Scientist: This antibody Fv covers a patch of helices and neighbouring loops on the I-type lysozyme domain of lysozyme 3 from the oyster Crassostrea virginica.

The target is: TGIVSQQCLQCICNVESGCKAIGCHFDVNSDSCGYFQIKEGYWHDCGSPGSSWRSCANDLACASKCVQAYMSRYIGFSGCSHSCESYARIHNGGPAGCKHTNTLGYWSHVHAQGCS

The starting design is: VH: EVQLVQSGAEVKKPGSSVKVSCKASGGFSSNETISWVRQAPGQGLEWMGVILPTYGLANYAQKFQGRVTITADESTSTAYMELSSLRSEDTAVYYCARSKPPHDEFGSWGQGTLVTVSS VL: NFMLTQPHSVSESPGKTVTISCTRSSGSIGSNDLQWYQQRPGSAPTTVIYEGNKRPSGVPDRFSGSIDSSSNSASLTISGLKTEDEADYYCQSVDVLKMLYVFGGGTKLTVL

Modelled complex:
């Protein structure tokens, strides 16, 4: 349970990994792991749930909890509406991601999963 | 122990601006926040706004929206609060205060900066 | 937006117990985002209670905090009052989803 709807989480999960525990893969400057392709810094920002970043990211319940905590932490700072678009863009681009045009492409992919 | 050290007292005329600094001796970690809180003579504490320095994201109390700007410079570990269009009722001690998750307690406070607005 | 309401002043004799209330105007009061600060004249505030009922290191155990959800209020209780406890006390809360912080109006504690 949390501020991000389960439908929205599913759409993000599908875009990131096909919603599977796909392990860790190098992405830009560091590894991204698991269902939601979470970086280690993201995991720290969400309160470091579970026993480790890699194990949490590859466990759907733990990774979902982390996404919920991350969004709860940053949506208020962002100034954006509390919507799946904002959450997706923050997931992709960080705490200010919902204000950056470079996350609109990512949102387009999440939206195509059936979320709005 | 992180110390917050603020700039010195200021005397300003109505209609001008003031910019108060707050240096964090241990730097900013990624999820720390700096809030600004003021206290007029004989009055209570009044929260003005908060910044998340690592991301440059700020949020302001509605009362100060449009008059206050809170910024931070990570390279100098310093937060700033600028208040414009000063009036006599803005005479107050201005504090910076640091909060670090998992709780939103103001665990460290600066020494305060007296700003006096007089004609 | 919500307000936190405190009595303007309270007084009590040394050695006795005092309770300072903090009532939230809308939304539920919760321990996770409720703090109490002490401020002596000429000084910055210091934390005496965080997360509703927890004491920072160095704060005597005669300071305690509680939440009453039925009255939507928090209480700071100081037992064994000492003259050094004479100060202003503020409760504070936050709406974490809006990152909006709110202080109570403050309570002047007099120890006579």
């Amino acid at each position: 349970t949390g501020i991000v709807s389960q439908q929205c989480l599913q759409c993000i999960c599908n875009v990131e990994s096909g919603c599977k525990a796909i392990g860790c893969h190098f992405d830009v400057n560091s590894d991204s792991c698991g269902y939601f392709q979470i970086k280690e810094g993201y995991w720290h920002d969400c309160g470091s749930p579970g026993s480790s970043w890699r194990s949490c990211a590859n466990d759907l319940a733990c990774a979902s909890k982390c996404v919920q905590a991350y969004m709860s932490r940053y949506i208020g700072f962002s100034g954006c509406s509390h919507s799946c678009e904002s959450y997706a863009r923050i997931h992709n681009g960080g705490p200010a991601g919902c204000k950056h045009t470079n996350t609109l492409g990512y949102w387009s992919h999440v939206h195509a999963q059936g979320c709005s | 122990e992180v110390q917050l050290v603020q700039s010195g007292a200021e005397v300003k005329k109505p209609g001008s601006s003031v910019k108060v600094s707050c240096k964090a001796s241990g730097g900013f970690s990624s999820n720390e926040t700096i809030s600004w809180v003021r206290q007029a003579p004989g009055q209570g504490l009044e929260w003005m706004g908060v910044i998340l320095p690592t991301y440059g994201l700020a949020n302001y109390a509605q009362k100060f929206q449009g008059r206050v700007t809170i910024t931070a410079d990570e390279s100098t570990s310093t937060a700033y609060m600028e208040l414009s269009s000063l009036r006599s009722e803005d005479t107050a001690v201005y504090y910076c205060a640091r909060s670090k998750p998992p709780h939103d307690e103001f665990g460290s406070w600066g020494q305060g900066t007296l700003v006096t607005v007089s004609s | 937006n919500f307000m936190l309401t405190q009595p303007h002043s309270v007084s009590e004799s040394p050695g006795k117990t005092v309770t300072i209330s903090c009532t939230r105007s809308s939304g539920s009061i919760g321990s996770n985002d409720l703090q109490w600060y002490q401020q002596r004249p000429g000084s910055a505030p210091t934390t005496v209670i965080y997360e509703g009922n927890k004491r920072p290191s160095g704060v005597p155990d005669r300071f305690s905090g509680s939440i009453d959800s039925s009255s939507n209020s928090a209480s700071l209780t100081i037992s064994g009052l000492k003259t050094e406890d004479e100060a202003d006390y503020y409760c504070q809360s936050v709406d974490v989803l809006k990152m909006l912080y709110v202080f109570g109006g403050g309570t002047k504690l007099t120890v006579l």

How do they meet?

Colleague: Every structure and binding verdict here comes from computation rather than experiment. Numbering is sequential along each chain; binder residues are marked heavy or light, and the rest are the target's. Heavy Thr33, Val50, Leu52 and Leu57 gather around the target's Phe77, while light Leu97 makes a backbone hydrogen bond with Gly76.

Scientist: One candidate swaps light asparagine 32 to aspartate, light leucine 34 to valine and light methionine 99 to glutamine. Only the methionine has steady contacts, with Gly76 and Phe77. Is the effect enhancing, neutral or detrimental?

Colleague: Neutral, by prediction, so the start remains the working design. The glutamine keeps both contacts and hydrogen-bonds to Arg73's backbone, without evident net benefit.

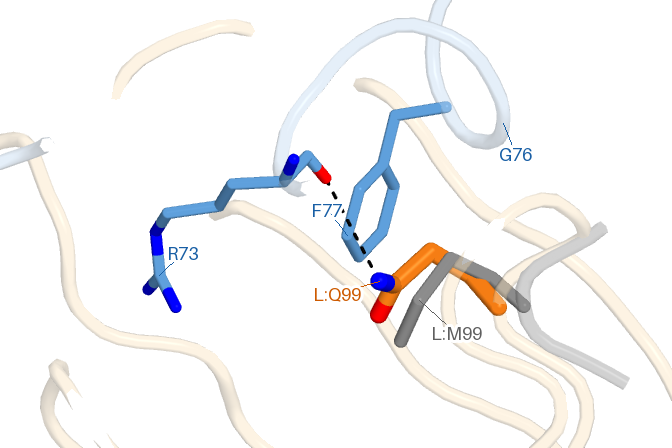
Light methionine 99 (gray) to glutamine (orange), with the target's Arg73, Gly76 and Phe77 (blue). In every panel, a dashed line is a polar contact in that particular model; the text goes by what most predictions agree on, which may be fewer bonds.

Scientist: Take heavy isoleucine 51 to tyrosine, light valine 96 to glutamine and light lysine 98 to threonine. The originals graze Phe77, Ser72 and Gly76, respectively. True or false: this costs binding.

Colleague: True, much predicted binding is lost, and no reliable pose emerges. Such faint contacts hardly explain that; perhaps these residues support loop shape.

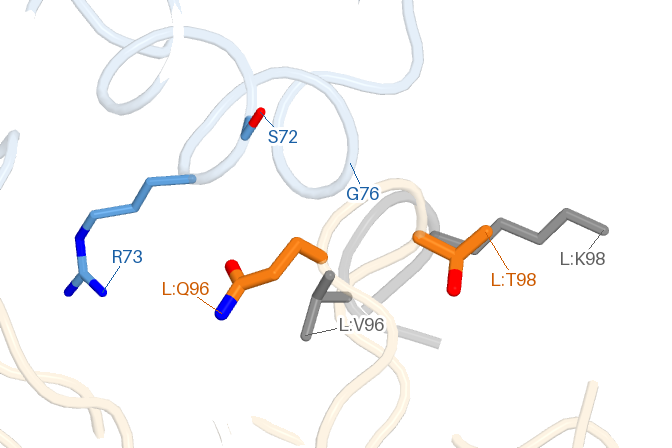
Light valine 96 to glutamine and light lysine 98 to threonine, near Ser72, Arg73 and Gly76.

Scientist: Would heavy proline 101 to tryptophan with light methionine 99 to phenylalanine be worth keeping? The proline rests on Arg73, the methionine on Gly76 and Phe77.

Colleague: No, modelled binding declines sharply. The antibody's placement becomes uncertain, possibly because one or both rings are too bulky.

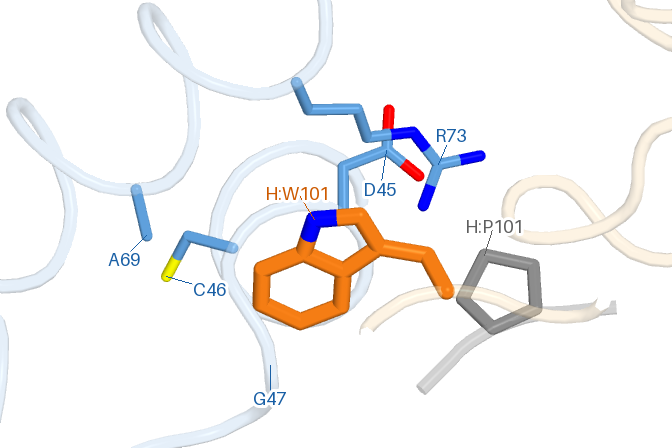
Heavy proline 101 to tryptophan, near Asp45, Gly47 and Arg73.

Scientist: Consider heavy valine 50 to isoleucine and heavy leucine 57 to glutamate. Both originals touch Phe77, and the leucine also meets Pro95 and Ala96. A weaker or stronger partner?

Colleague: Far weaker, the prediction suggests, with no dependable pose. A charge against that nonpolar patch is a likely cause, though neither swap is tested alone.

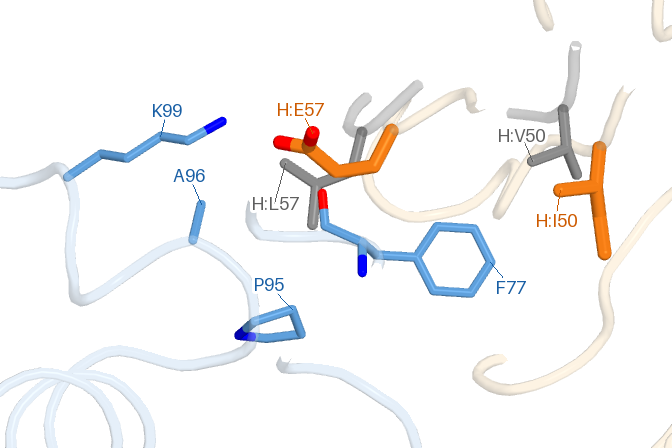
Heavy leucine 57 to glutamate and heavy valine 50 to isoleucine, near Phe77, Pro95 and Ala96.

Scientist: Now heavy proline 101 to isoleucine, light valine 96 to isoleucine and light methionine 99 to glutamine. The proline contacts Arg73, the valine brushes Ser72, and the methionine covers Gly76 and Phe77. Tell me whether affinity rises or falls.

Colleague: Predicted affinity rises, and this becomes the working design. Heavy Ile101 reaches Phe77 as well as Arg73, the light positions keep their contacts, and heavy Leu57 adds Ser78. Broader nonpolar packing may help, but the swaps share the credit.

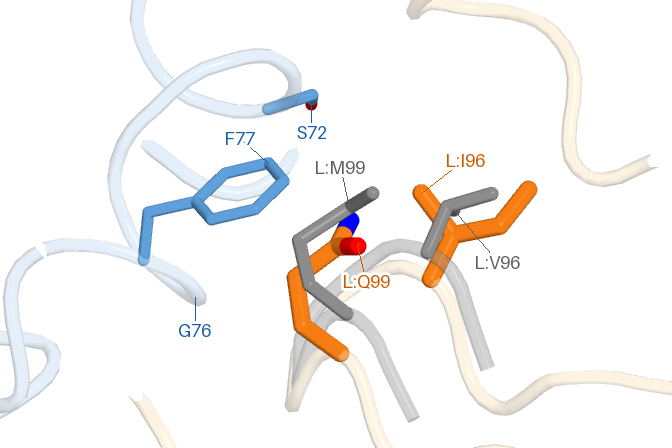
Light methionine 99 to glutamine and light valine 96 to isoleucine, near Ser72, Gly76 and Phe77.

Scientist: How would you classify heavy threonine 33 to isoleucine with light leucine 97 to glutamine? The threonine touches Phe77; the leucine lies against Ile3 and Ser72 and bonds to Gly76.

Colleague: As enhancing computed affinity, so both carry forward. Heavy Ile33 stays on Phe77, and light Gln97 gives up only Ile3. Heavy Ile101 trades Phe77 for Asp45 and Tyr74, and heavy Pro102 gains Gly47, while heavy Leu57 leaves Ser78 and light Gln99 leaves Gly76. The benefit may lie in that resettling.

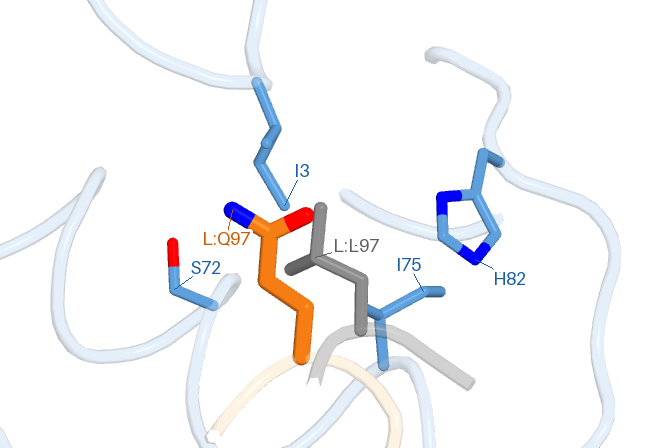
Light leucine 97 to glutamine, near Ile3, Ser72, Ile75 and His82.

Scientist: Suppose we return heavy isoleucine 101 to proline and light glutamine 97 to leucine. The isoleucine meets Asp45, Arg73 and Tyr74; the glutamine, Ser72 and Gly76. True or false: binding suffers.

Colleague: True, predicted binding drops. The leucine regains Ile3, but the proline only skims Arg73, and heavy Pro102 loses its backbone bond there. New hydrogen bonds from heavy Ser30 and heavy Asn31 apparently cannot compensate.

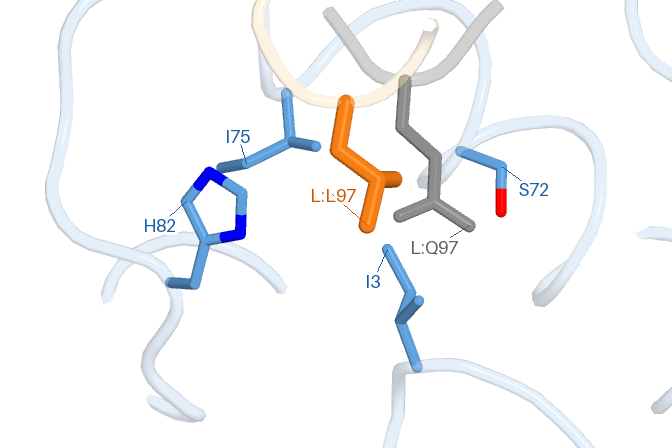
Light glutamine 97 to leucine, near Ile3, Ser72, Ile75 and His82.

Scientist: Are heavy serine 29 to alanine, heavy glutamate 32 to aspartate and heavy isoleucine 33 to threonine worth adopting? Only the isoleucine steadily touches the target, at Phe77.

Colleague: Not especially; modelled binding barely changes, and the working design stands. The threonine just grazes Phe77, and light Gln97 loses Ser72 and its Gly76 bond. Light Ile96 and light Gln99 pick up those residues, perhaps offsetting the loss.

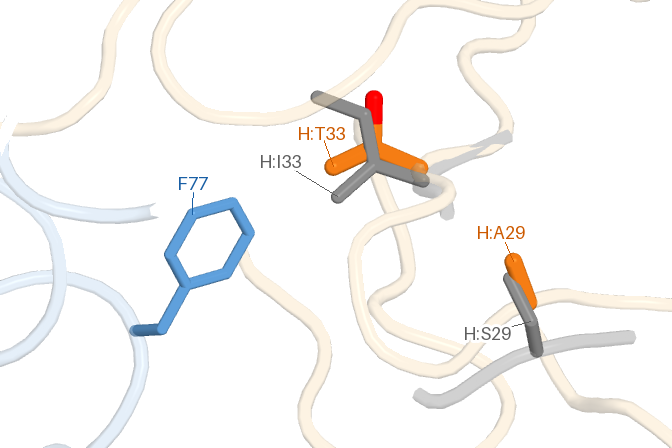
Heavy isoleucine 33 to threonine and heavy serine 29 to alanine, with Phe77.

Scientist: Try heavy leucine 52 to isoleucine, light isoleucine 96 to threonine and light glutamine 97 to asparagine. Heavy Leu52 spans Tyr74, Phe77 and Pro95; light Ile96 meets Arg73; light Gln97 meets Ser72 and Gly76. Weaker or stronger?

Colleague: Much weaker, by prediction, without a trustworthy pose. Altered branching at heavy 52 or polarity at light 96 could spoil the fit.

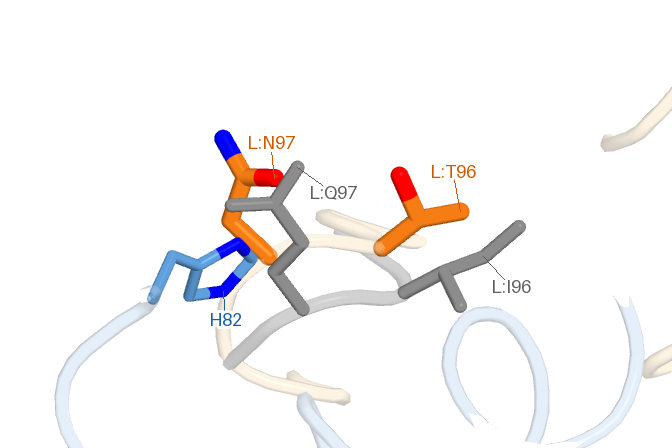
Light glutamine 97 to asparagine and light isoleucine 96 to threonine, near His82, with the old binder overlaid on the new pose.

Scientist: What about heavy proline 53 to valine, heavy lysine 100 to arginine and light glutamine 97 to leucine? Only the glutamine has steady partners, Ser72 and Gly76. Is affinity gained or lost?

Colleague: A great deal of computed affinity is lost. The leucine keeps the Gly76 bond and meets Ile3, Ile75 and His82, and heavy Asn31 gains hydrogen bonds. However, heavy Ile101 loses Asp45 and Tyr74, and heavy Leu57 loses Ala96. The heavy swaps, still off the target, may reshape their loops.

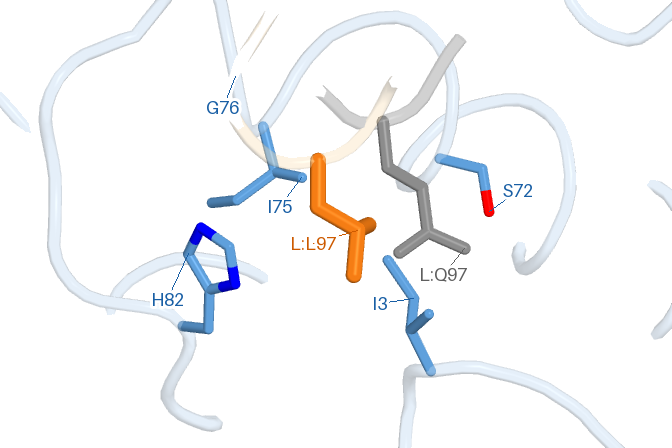
Light glutamine 97 to leucine, near Ile3, Ile75, Gly76 and His82.

Scientist: Classify heavy isoleucine 101 to proline with light isoleucine 96 to valine. Both isoleucines press on Arg73, the heavy one also on Asp45 and Tyr74.

Colleague: Strongly detrimental in the prediction, leaving the pose unresolved. Both candidates restoring this proline fare worse, which suggests heavy Ile101 matters, though neither isolates it.

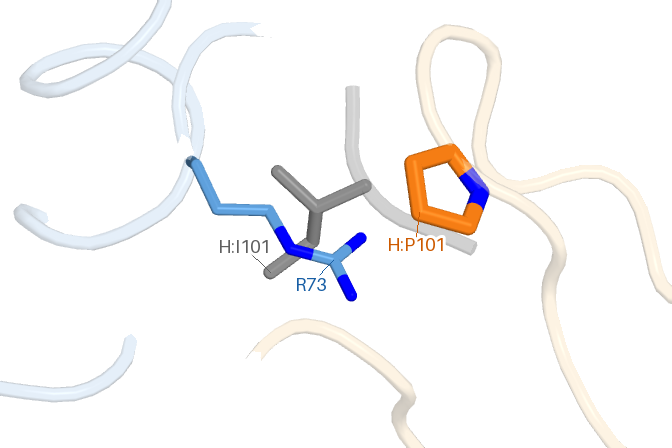
Heavy isoleucine 101 to proline, near Arg73, with the old binder overlaid on the new pose.

Scientist: Take heavy histidine 103 to threonine and light glutamine 97 to asparagine. The histidine brushes Arg73; the glutamine meets Ser72 and Gly76. True or false: this sacrifices binding.

Colleague: False; predicted binding is retained, and the working design stays. The threonine still brushes Arg73. The asparagine loses Ser72 but keeps the backbone bond to Gly76, so the longer side chain seems dispensable.

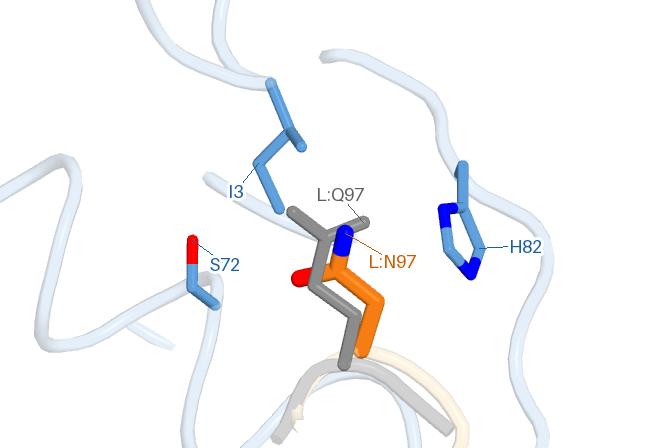
Light glutamine 97 to asparagine, near Ile3, Ser72 and His82.

Scientist: Would you keep heavy aspartate 104 to tyrosine with light glutamine 99 to leucine? The aspartate forms a salt bridge with Arg73; the glutamine bonds to that arginine's backbone and touches Phe77.

Colleague: No, expected binding declines steeply. The tyrosine finds no steady partner, and the leucine lies on Gly76 and Phe77. The pose shifts, taking heavy Ile101 off Asp45 and Tyr74. Losing both polar links to Arg73 is the likely reason.

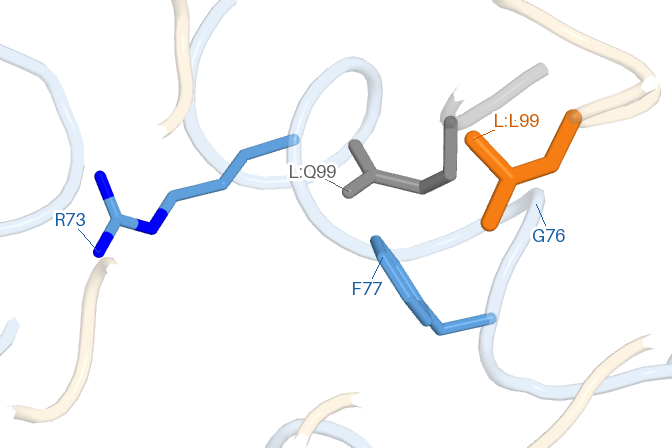
Light glutamine 99 to leucine, near Arg73, Gly76 and Phe77.

Scientist: Consider heavy serine 29 to alanine, light glutamine 97 to leucine and light leucine 100 to isoleucine. Only the glutamine steadily engages the target, at Ser72 and Gly76. A weaker or stronger partner?

Colleague: Stronger, as modelled, and it becomes the working design. Light Leu97 rests on Ile3 and Ser72, without the Gly76 bond. Leucine suits the nonpolar Ile3, but the same swap appears in losing candidates, so the contacts leave this gain unexplained.

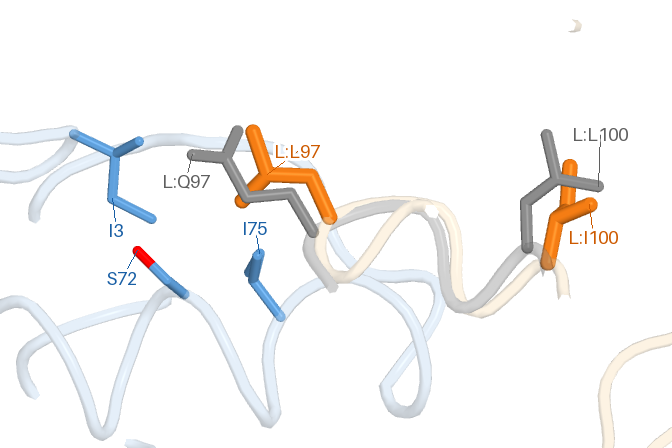
Light glutamine 97 to leucine and light leucine 100 to isoleucine, with Ile3, Ser72 and Ile75.

Scientist: Now heavy tyrosine 55 to valine, heavy isoleucine 101 to phenylalanine and light leucine 97 to histidine. The tyrosine covers Pro95; the isoleucine, Asp45, Arg73 and Tyr74; the leucine, Ile3 and Ser72. Does this gain or lose affinity?

Colleague: It loses much of its predicted affinity, and no convincing pose remains. Valine may fall short of Pro95, and phenylalanine, like tryptophan earlier, may crowd heavy 101.

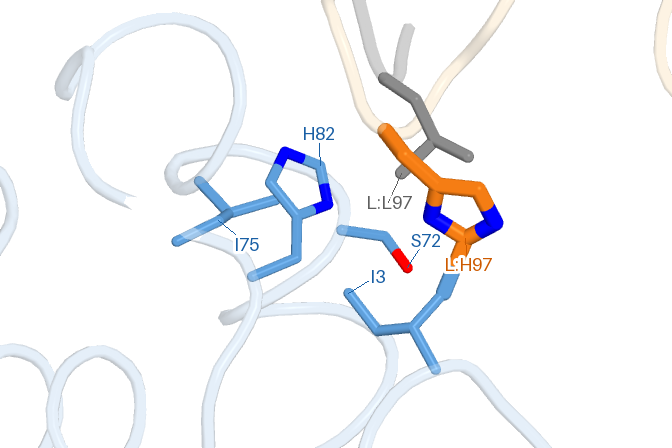
Light leucine 97 to histidine, near Ile3, Ser72, Ile75 and His82.

Scientist: Classify heavy leucine 57 to glutamine, heavy isoleucine 101 to aspartate and light glutamine 99 to glutamate. Heavy Leu57 touches Phe77, Pro95 and Ala96; heavy Ile101 touches Asp45, Arg73 and Tyr74; light Gln99 touches Arg73, Gly76 and Phe77.

Colleague: Severely detrimental to computed binding, with no settled placement. Plausibly, nonpolar packing is lost, the aspartate repels Asp45, and glutamate cannot donate the hydrogen bond to Arg73's backbone.

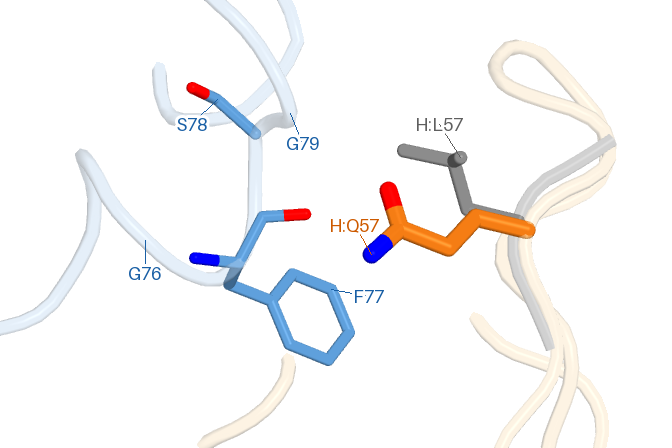
Heavy leucine 57 to glutamine, near Gly76, Phe77 and Ser78, with the old binder overlaid on the new pose.

Scientist: Which design is best overall?

Colleague: The current working design, predicted to bind far better than the start, with a confidently modelled interface. It carries heavy Ala29, Ile33 and Ile101, and light Ile96, Gln99 and Ile100.

Its sequence is: VH: EVQLVQSGAEVKKPGSSVKVSCKASGGFASNEIISWVRQAPGQGLEWMGVILPTYGLANYAQKFQGRVTITADESTSTAYMELSSLRSEDTAVYYCARSKIPHDEFGSWGQGTLVTVSS VL: NFMLTQPHSVSESPGKTVTISCTRSSGSIGSNDLQWYQQRPGSAPTTVIYEGNKRPSGVPDRFSGSIDSSSNSASLTISGLKTEDEADYYCQSVDILKQIYVFGGGTKLTVL

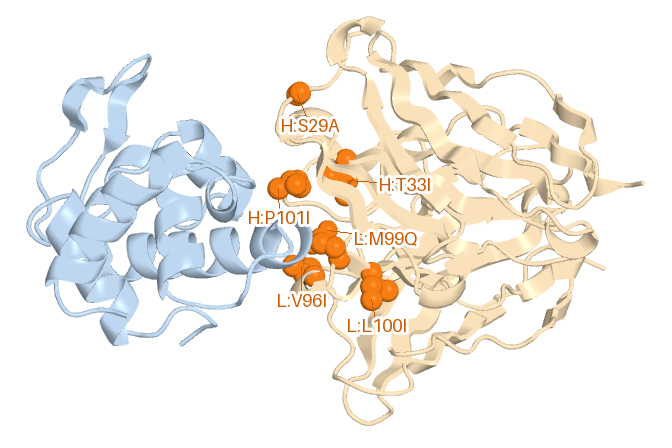
The final complex, target pale blue and binder pale orange, with side chains that differ from the start as orange spheres.

Scientist: What does this target want from a binder?

Colleague: The predictions favor a nonpolar cradle for Phe77, Pro95 and Ala96, built from heavy Val50, Leu52, Tyr55 and Leu57. They also favor holding Arg73 in several ways: a salt bridge from heavy Asp104, hydrogen bonds from light Gln99 and heavy Pro102's backbone, and medium-sized aliphatic side chains at heavy 101 and light 96. Heavy 33 and light 97 seem more tolerant.

Because the swaps come in groups, individual blame is inferred. Still, the predictions favor avoiding polar residues at heavy 57; proline, aromatics or aspartate at heavy 101; and anything that strips away the polar links to Arg73.